Learning from a nanobody modelled on the ADP-ribose glycohydrolase OARD1

Our target was OARD1, an enzyme that removes ADP-ribose from proteins, and our binder was a nanobody, a single antibody domain that reaches out with three loops, CDR1, CDR2 and CDR3. Every structure and every verdict on binding in this talk was computed; none was measured at the bench, so whether any of these designs truly binds is unknown. Residues are numbered straight along each chain as shown, not by an antibody scheme.

The target sequence: MAGSPNEDSEGSRITYVKGDLFACPQTDSLVHCISEDCRMGAGIAVLFKKKFGGVQELLNQQKKSGEVAVLKRDGRYIYYLITKKRASHKPTYENLRKSLEAMKSHCLKNGVTDLSMPRIGCGLDRLQWENVSAIIEEVFEATDIRITVYTL

The starting nanobody: QVQLVESVGGLVQPGDSLRLSCAASGPNVPIYNYAWFRQVPGKEREFVSHIFSNGGGIYADSVEGRFTISRDSAKRTVYLQMNTLAPEDTAAYYCAAATRSGGPWYEPERYASWGQGTLVTVSS

Co-folded model of the target and the binder:
């Protein structure tokens, strides 16, 4: 049990790239965090809304904090981790972990092997990347899914 | 079979600080995460803090800003620095260790090994 193949071989499954998230490979699925109300009024969520649309489609999924809403665009998935009830609220690490587990499940069922994301939960949401990255590493440890984090 | 031994707790005054330590012995298997829980008699054990293998710490709302978790991987030891103690912090404190990666830090089932507990009393 201890020392799963992914953990021992690399030390980290996350690759960091300085650059524009939206310049990632077109085959990568994308990830960011939003609230249950799908408002997407600030931060990188504004860019996701402009690029992929689908606000009503997301609202129709009726996802709660700790879950994930999904759009399919151009042969890949756009993941919307639902980490808080309203846009003005703060997420919790617990809800982030739950939504990451839900995303992992969807990835495994649908053959997603590559995810590109910003430093989710940080910035305006004020979670600490040290903790968020540790949670991501743990959730995805037993998978072969590659994760790339884009920073400016 | 990892065995955990907490340091001796103590009786302190409100506003005081106290540092707990917990050392692991037994099989030389990786310890991924440590946690501290506490229990007031008649209540369920409650989550206090968790530390990831990279050193990142997560805290219960009631202790955030006052308590700091840290670890020394070479000594296989976890620490809890408790500052600005208040009577509501009186409890038996338990350290816990996870020898598997993953799982929800706030659930006691996450942890395979537990210390015997050490009493911290903050006078009222």

In its modelled pose, the starting design sat against helical parts of the target. That surface mixed acidic residues (E94, E130, E138, E141), basic ones (R97, K98) and a small greasy patch around A134 and I135, with Y93 close by. From CDR2, the binder's F52 lay over N131, A134, I135 and E138. The side chain of N54 hydrogen-bonded to the backbone of E130, the backbone of G57 hydrogen-bonded to N131, and I58 rested on Y93 and N131. From CDR3, W105 covered Y93, E94, R97 and I135, while P104 sat against R97, Y106 lay on E94, and S101 hydrogen-bonded to E141. CDR1 added one hydrogen bond, from N33 to E138. This was our first baseline, and each step below was compared with the best design up to that point.

1. Step one made two changes, P30E in CDR1 and T99S in CDR3. With both in place, the binder's affinity for the target was predicted to fall. Neither P30 nor T99 had a steady contact with the target, and neither replacement gained one. The contacts therefore don't explain the loss, and nothing here separates the two changes. The baseline stayed as it was.

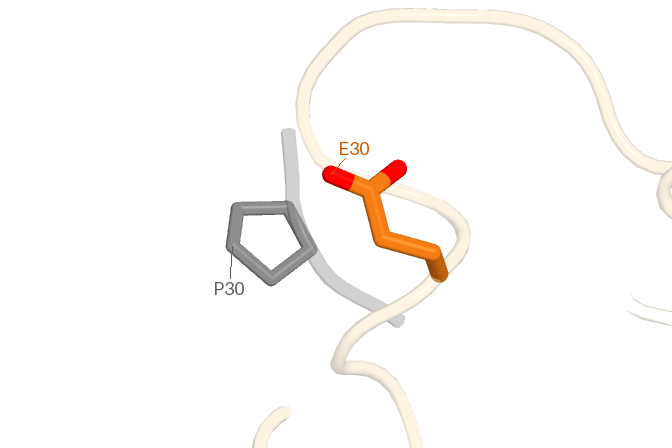
Close-up of P30E, with the old binder laid onto the new pose, the old side chain in gray and the new one in orange; target residues are drawn in blue in these views, but none is close enough to appear here. These views use one predicted model apiece and draw its polar contacts as dashes; the discussion ignores those that don't recur across predictions.

2. Step two paired G56A in CDR2 with R100K in CDR3. Predicted binding by this variant trailed that of the baseline by a wide margin. G56 had only brushed the target's E130 and N131, and R100 had no steady contact. With the changes, the model could no longer place the binder reliably, so there are no new contacts to read. Alanine adds a little bulk where glycine had none, which may have mattered near E130 and N131, but that is an inference, and R100K came along with it. The baseline was kept.

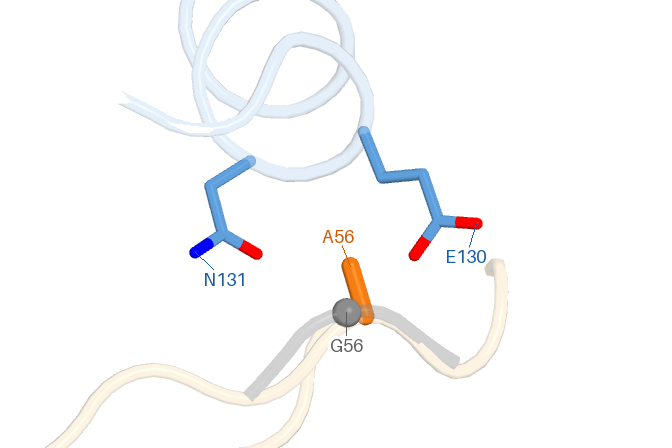
Close-up of G56A, with the target's E130 and N131.

3. Step three combined Y32H in CDR1 with G55R in CDR2. The computed ranking placed the variant far below the baseline. Y32 had no steady contact at this stage, and G55 only grazed the target's E130. No trustworthy pose came back for the pair. Arginine's charge could in principle have suited E130, so the likelier trouble, as an inference, is its size at a spot that had held only a glycine. We went on from the same baseline.

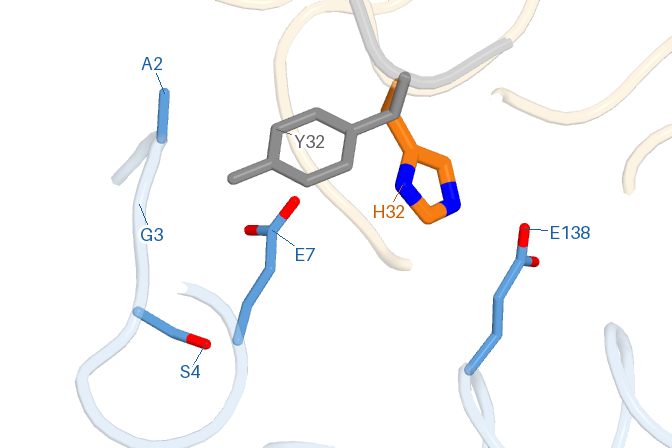
Close-up of Y32H, with the variant laid onto the earlier design's pose, near the target's A2, G3, S4, E7 and E138.

4. Step four brought T99S back, this time with Y106I, also in CDR3. Recognition of the target was predicted to be much poorer. Here the model did give contacts. S99 lightly touched the target's P5, but I106 lost the hold that Y106 had kept on E94. Tyrosine offers both a ring and a polar hydroxyl, and isoleucine has neither, which probably makes it a weaker partner for a charged glutamate. The baseline did not move.

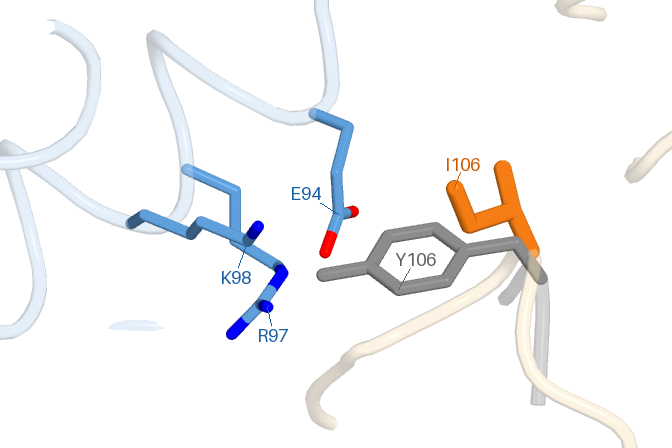
Close-up of Y106I, with the target's E94, R97 and K98.

5. Step five made three changes, G56D and I58F in CDR2 and S101T in CDR3. Together they were predicted to reduce binding strongly. Before them, G56 skimmed E130 and N131, I58 rested on Y93 and N131, and S101 hydrogen-bonded to E141. Afterwards the binder had no dependable placement. One plausible contributor is charge, since D56 would put a negative group near the negative E130. The three changes can't be told apart, though, and none was carried forward.

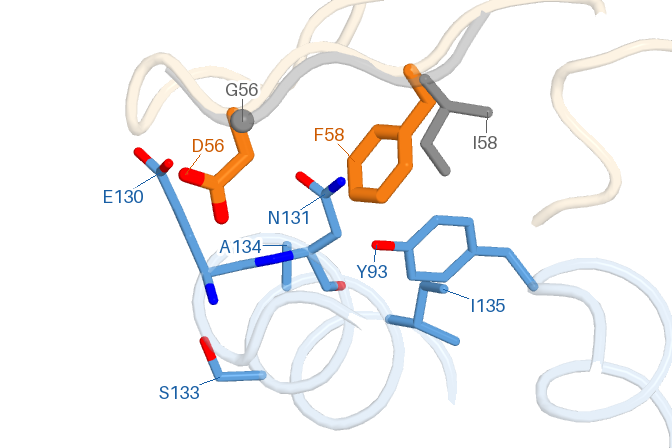
Close-up of I58F and G56D, with the variant laid onto the earlier design's pose, near the target's Y93, E130, N131, S133, A134 and I135.

6. Step six put F52S in CDR2 together with R100Y in CDR3. With these changes, the binder's engagement with the target was predicted to be severely impaired. F52 had covered N131, A134, I135 and E138, while R100 had touched nothing steadily. The model lost confidence in where the variant sat. Serine is small and polar, so it probably could not replace the broad greasy surface that phenylalanine offered to A134 and I135. The baseline still had F52.

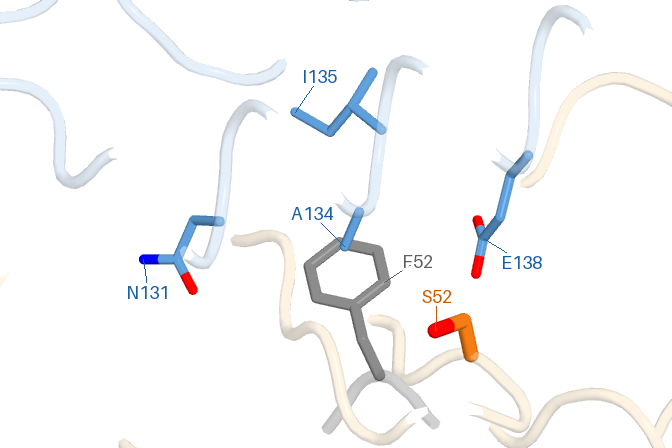
Close-up of F52S, with the target's N131, A134, I135 and E138.

7. Step seven changed two more glycines, with G55P in CDR2 and G103L in CDR3. The binder's affinity for the target was predicted to fall sharply. Both glycines had made only glancing contact, G55 with E130 and G103 with R97, and the variant's position could not be predicted with confidence. Proline is far more rigid than glycine, so the CDR2 loop may have been unable to keep its shape. That is an inference, and G103L was not tested apart from it. Both glycines stayed.

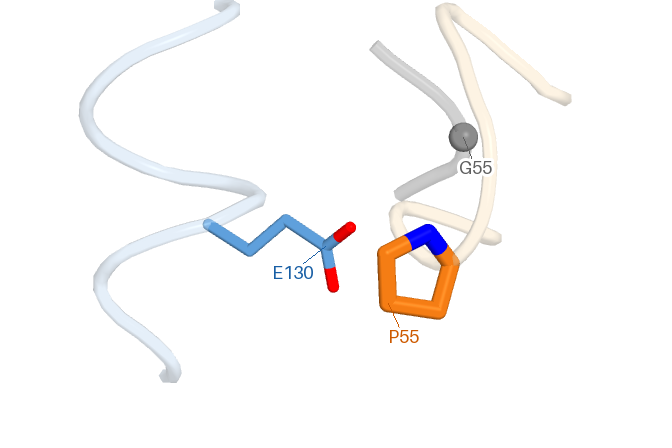
Close-up of G55P, with the variant laid onto the earlier design's pose, near the target's E130.

8. Step eight made three changes, G57K in CDR2 with R100N and P104V in CDR3. Predicted binding fell a long way short of the baseline. The backbone of G57 had hydrogen-bonded to N131, and P104 had sat against R97; R100 had no steady contact. None of this could be traced afterwards, because the new pose was unreliable. Lysine puts a long side chain where there had been none, which may have disturbed that close backbone contact. The baseline was unchanged.

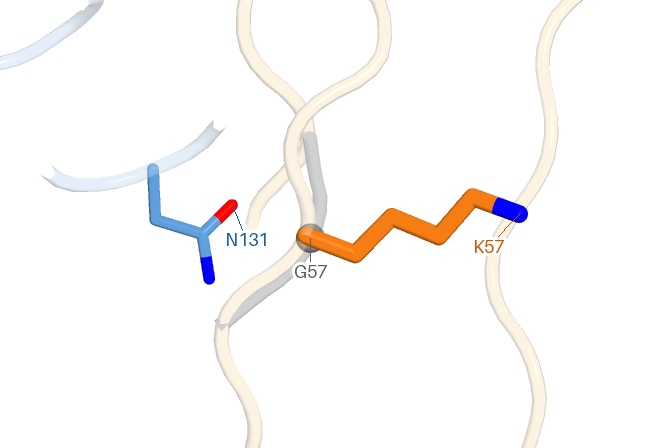
Close-up of G57K, with the target's N131.

9. Step nine returned to the same loop with G57T and I58V, plus R100F in CDR3. In the computed ranking it landed far below the baseline. G57 had its backbone hydrogen bond to N131, and I58 had its packing against Y93 and N131. Again the model offered no placement worth trusting. Valine is a little smaller than isoleucine and threonine bulkier than glycine, so both contacts may have suffered, but the step can't say which change mattered. All three were dropped.

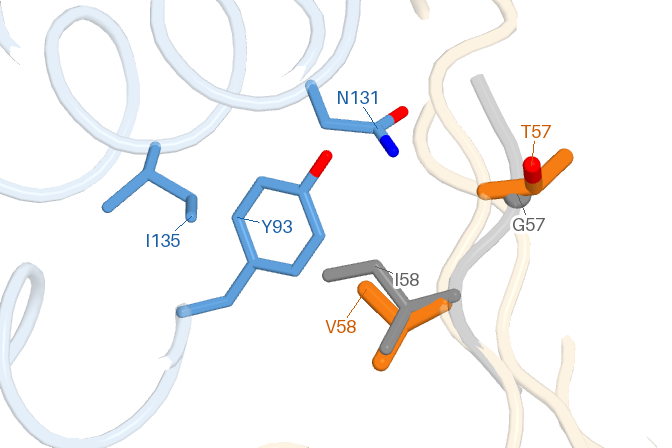
Close-up of I58V and G57T, with the variant laid onto the earlier design's pose, near the target's Y93, N131 and I135.

10. Step ten touched three contact residues at once, with F52Y and N54T in CDR2 and W105H in CDR3. Recognition of the target was predicted to be far poorer. F52 had covered the A134 and I135 patch, N54 had hydrogen-bonded to the backbone of E130, and W105 had spread over Y93, E94, R97 and I135. The resulting pose was too uncertain to interpret. Histidine is smaller and more polar than tryptophan, so it probably could not cover the same ground, though the other two changes share the result. The baseline held.

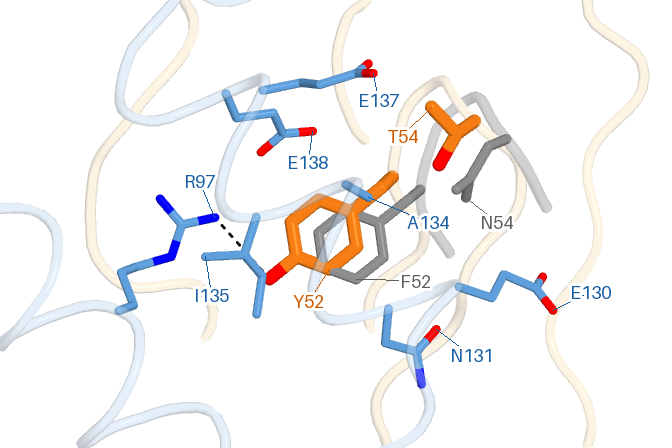
Close-up of F52Y and N54T, with the target's R97, E130, N131, A134, I135, E137 and E138.

11. Step eleven kept F52Y but paired it with Y106F in CDR3. In this binder, the pair was predicted to weaken binding greatly. F52 had its broad packing and Y106 its contact with E94, and neither could be followed into the variant, whose modelled position was not reliable. Both changes alter a single hydroxyl, added at 52 and removed at 106. Losing that polar group beside the charged E94 may have hurt, but the step does not isolate it. We kept F52 and Y106.

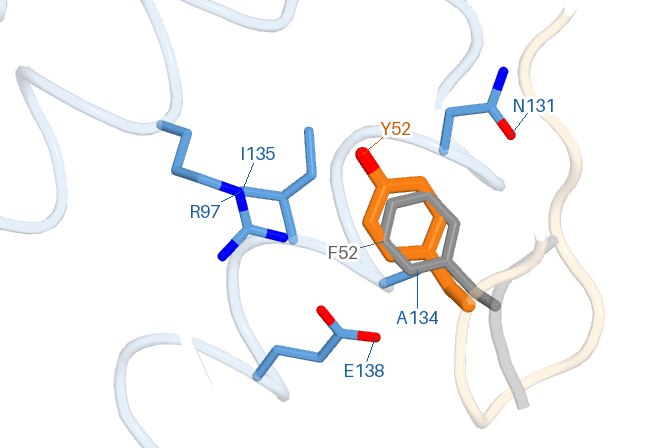
Close-up of F52Y, with the target's R97, N131, A134, I135 and E138.

12. Step twelve tried F52Y once more, now with Y32K in CDR1. With both, the binder's engagement with the target was predicted to be impaired, though less drastically than in the step before. This time the contacts could be read. K32 formed salt bridges with the target's D8 and E141, and S101 gained packing on E138. Y52, however, rested only on A134, where F52 had also covered N131, I135 and E138. The new charge pairs probably did not make up for that lost packing. The baseline remained.

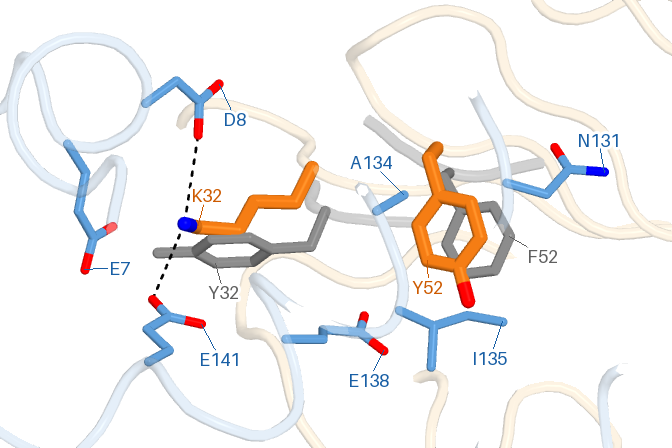
Close-up of F52Y and Y32K, with the target's E7, D8, N131, A134, I135, E138 and E141.

13. Step thirteen made three changes in CDR3, G102Y, G103Y and P108L. The binder's affinity for the target was predicted to rise. The contacts give only a mixed account. Y102 lost the light touch G102 had on E138, Y103 merely grazed R97 as G103 had, and L108 touched nothing steadily. Elsewhere, S101 gained packing on E138, but N33 lost its hydrogen bond to that residue, and the binder's R110 came close to the target's R97, positive beside positive. The contacts don't account for the gain, and no single change can claim it. All three were carried forward into a new baseline.

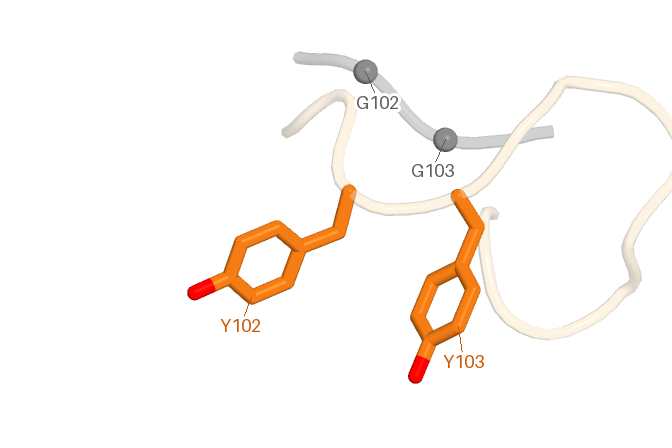
Close-up of G102Y and G103Y, with the old binder laid onto the new pose; no target residue is close enough to be drawn.

14. Step fourteen made two changes to the new CDR3, Y103V and Y106D. Predicted binding trailed the new baseline by a wide margin. V103 lost the slight touch on R97. More tellingly, Y106 had lain on E94, and D106 set a negative charge near that negative glutamate. Repulsion between the two is the likeliest reason, though V103 was changed as well. The baseline kept both tyrosines.

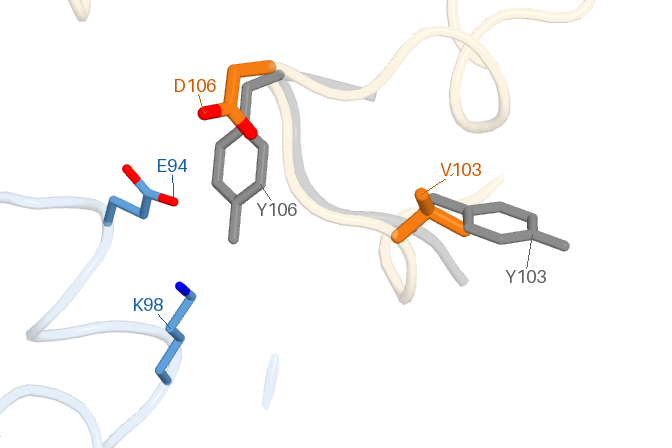
Close-up of Y106D and Y103V, with the target's E94 and K98.

15. Step fifteen combined Y32W in CDR1 with F52G and G56F in CDR2. The computed ranking put it far below the baseline. In the current design, Y32 lightly touched N6, E138 and E141, F52 still covered N131, A134, I135 and E138, and G56 skimmed E130 and N131. No firm pose emerged for the variant. Glycine has no side chain to lay over the greasy patch, which is probably part of the loss, and a large ring at 56 may have added crowding. Nothing was carried forward.

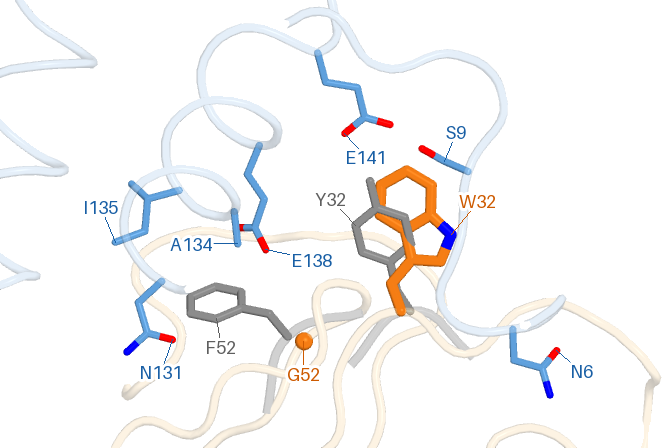
Close-up of Y32W and F52G, with the variant laid onto the earlier design's pose, near the target's N6, S9, N131, A134, I135, E138 and E141.

16. Step sixteen paired Y32I in CDR1 with F52W in CDR2. Recognition of the target was predicted to be better. I32 gave up the light touches Y32 had on N6, E138 and E141. W52 kept all the packing of F52, on N131, A134, I135 and E138, and added a hydrogen bond to E138. Tryptophan combines a large aromatic surface with the ability to hydrogen-bond, which probably suits a greasy patch edged by a glutamate. Y32I was not tested alone, so its share is unknown. Both changes joined the baseline.

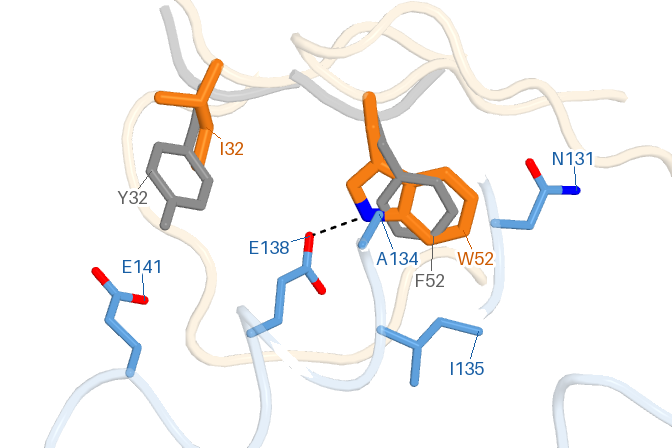
Close-up of F52W and Y32I, with the target's N131, A134, I135, E138 and E141.

17. Step seventeen made the changes N33A in CDR1 and Y103L in CDR3. Together they were predicted to boost binding. By this point N33 only brushed E138, and A33 gave up even that. Y103 had no steady contact in the current baseline, whereas L103 lightly touched R97 and E138. These are small shifts, and they explain the gain only weakly. Perhaps little was lost at 33 because little was left there to lose. Both changes were carried forward.

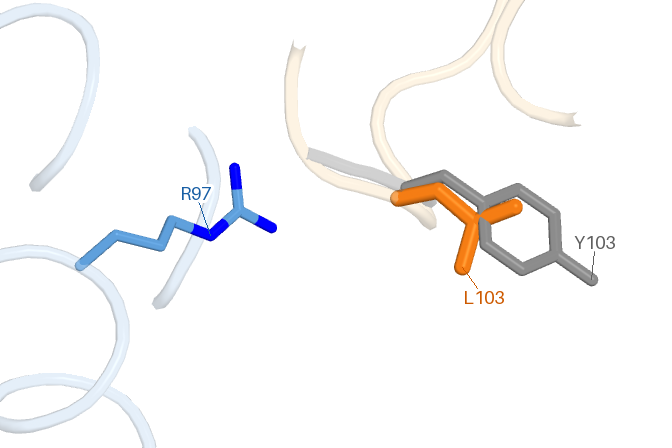
Close-up of Y103L, with the target's R97.

18. Step eighteen made three changes, N54M in CDR2 with P104N and R110D in CDR3. With them, the binder's engagement with the target was predicted to be severely impaired. N54 had its hydrogen bond to the backbone of E130, P104 its packing on R97, and R110 a salt bridge with E138 despite lying near the like-charged R97. The model could not settle on a pose for the variant. Turning R110 into an aspartate would set negative against negative at E138, a likely contributor, but the three changes fell together. The baseline stood.

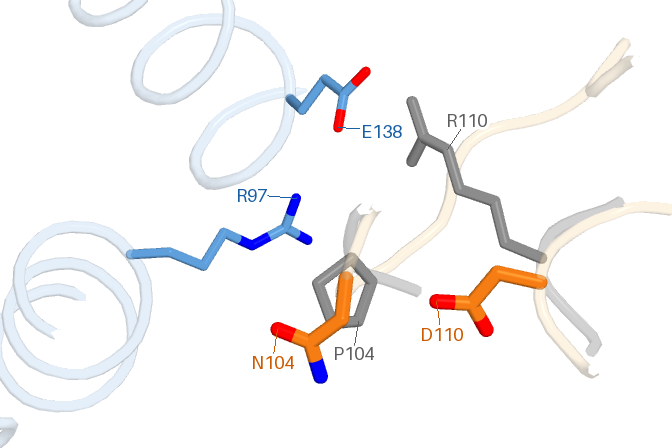
Close-up of P104N and R110D, with the variant laid onto the earlier design's pose, near the target's R97 and E138.

The best design overall was therefore the one from step seventeen. It carried G102Y, P108L, Y32I, F52W and N33A, with leucine at 103, and it was predicted to bind far better than the starting nanobody.

The final nanobody: QVQLVESVGGLVQPGDSLRLSCAASGPNVPIIAYAWFRQVPGKEREFVSHIWSNGGGIYADSVEGRFTISRDSAKRTVYLQMNTLAPEDTAAYYCAAATRSYLPWYELERYASWGQGTLVTVSS

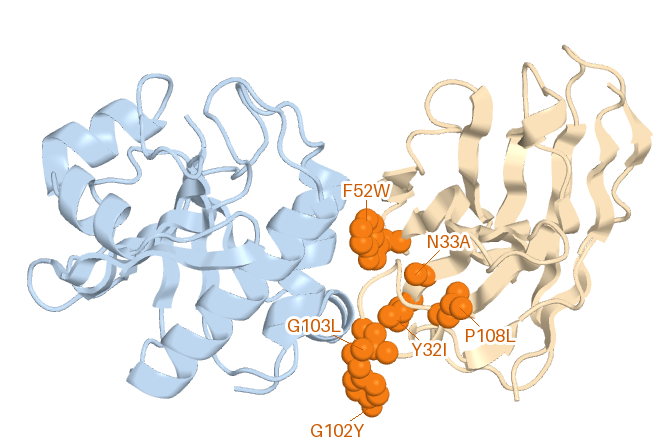
The whole final complex, with the target in pale blue, the binder in pale orange, and the side chains that differ from the start as orange spheres.

What, then, did this target want from a binder? The predictions favored a large aromatic at 52, lying over A134 and I135. Tryptophan, which also hydrogen-bonded to E138, appeared in a better design, while serine, glycine and tyrosine all appeared in poorer ones, always alongside other changes. Beside it, the predictions favored keeping N54 for the backbone of E130, G57 for its own backbone bond to N131, and the greasy I58 against Y93 and N131. Glycines at 55 and 56 also looked worth keeping, since every replacement tried there came with a large predicted loss.

In CDR3, the predictions favored a broad tryptophan at 105, proline at 104 against R97, and tyrosine at 106 beside E94, where isoleucine, phenylalanine and aspartate all went with large losses. S101 was worth keeping for its contacts with E138 and E141, and R110 for its salt bridge with E138. Position 103 was more forgiving, and its leucine did well only in the later design, not in the starting one.

CDR1 carried little of the final interface. Its hydrogen bond from N33 proved dispensable in the model, and new salt bridges from K32 did not rescue a design that had lost packing at 52. The main things to avoid were added negative charge facing E94, E130 or E138, small side chains over the greasy patch, and bulk in the glycine stretch of CDR2. Most changes were tested in company, so these remain leanings of the model, waiting for an experiment.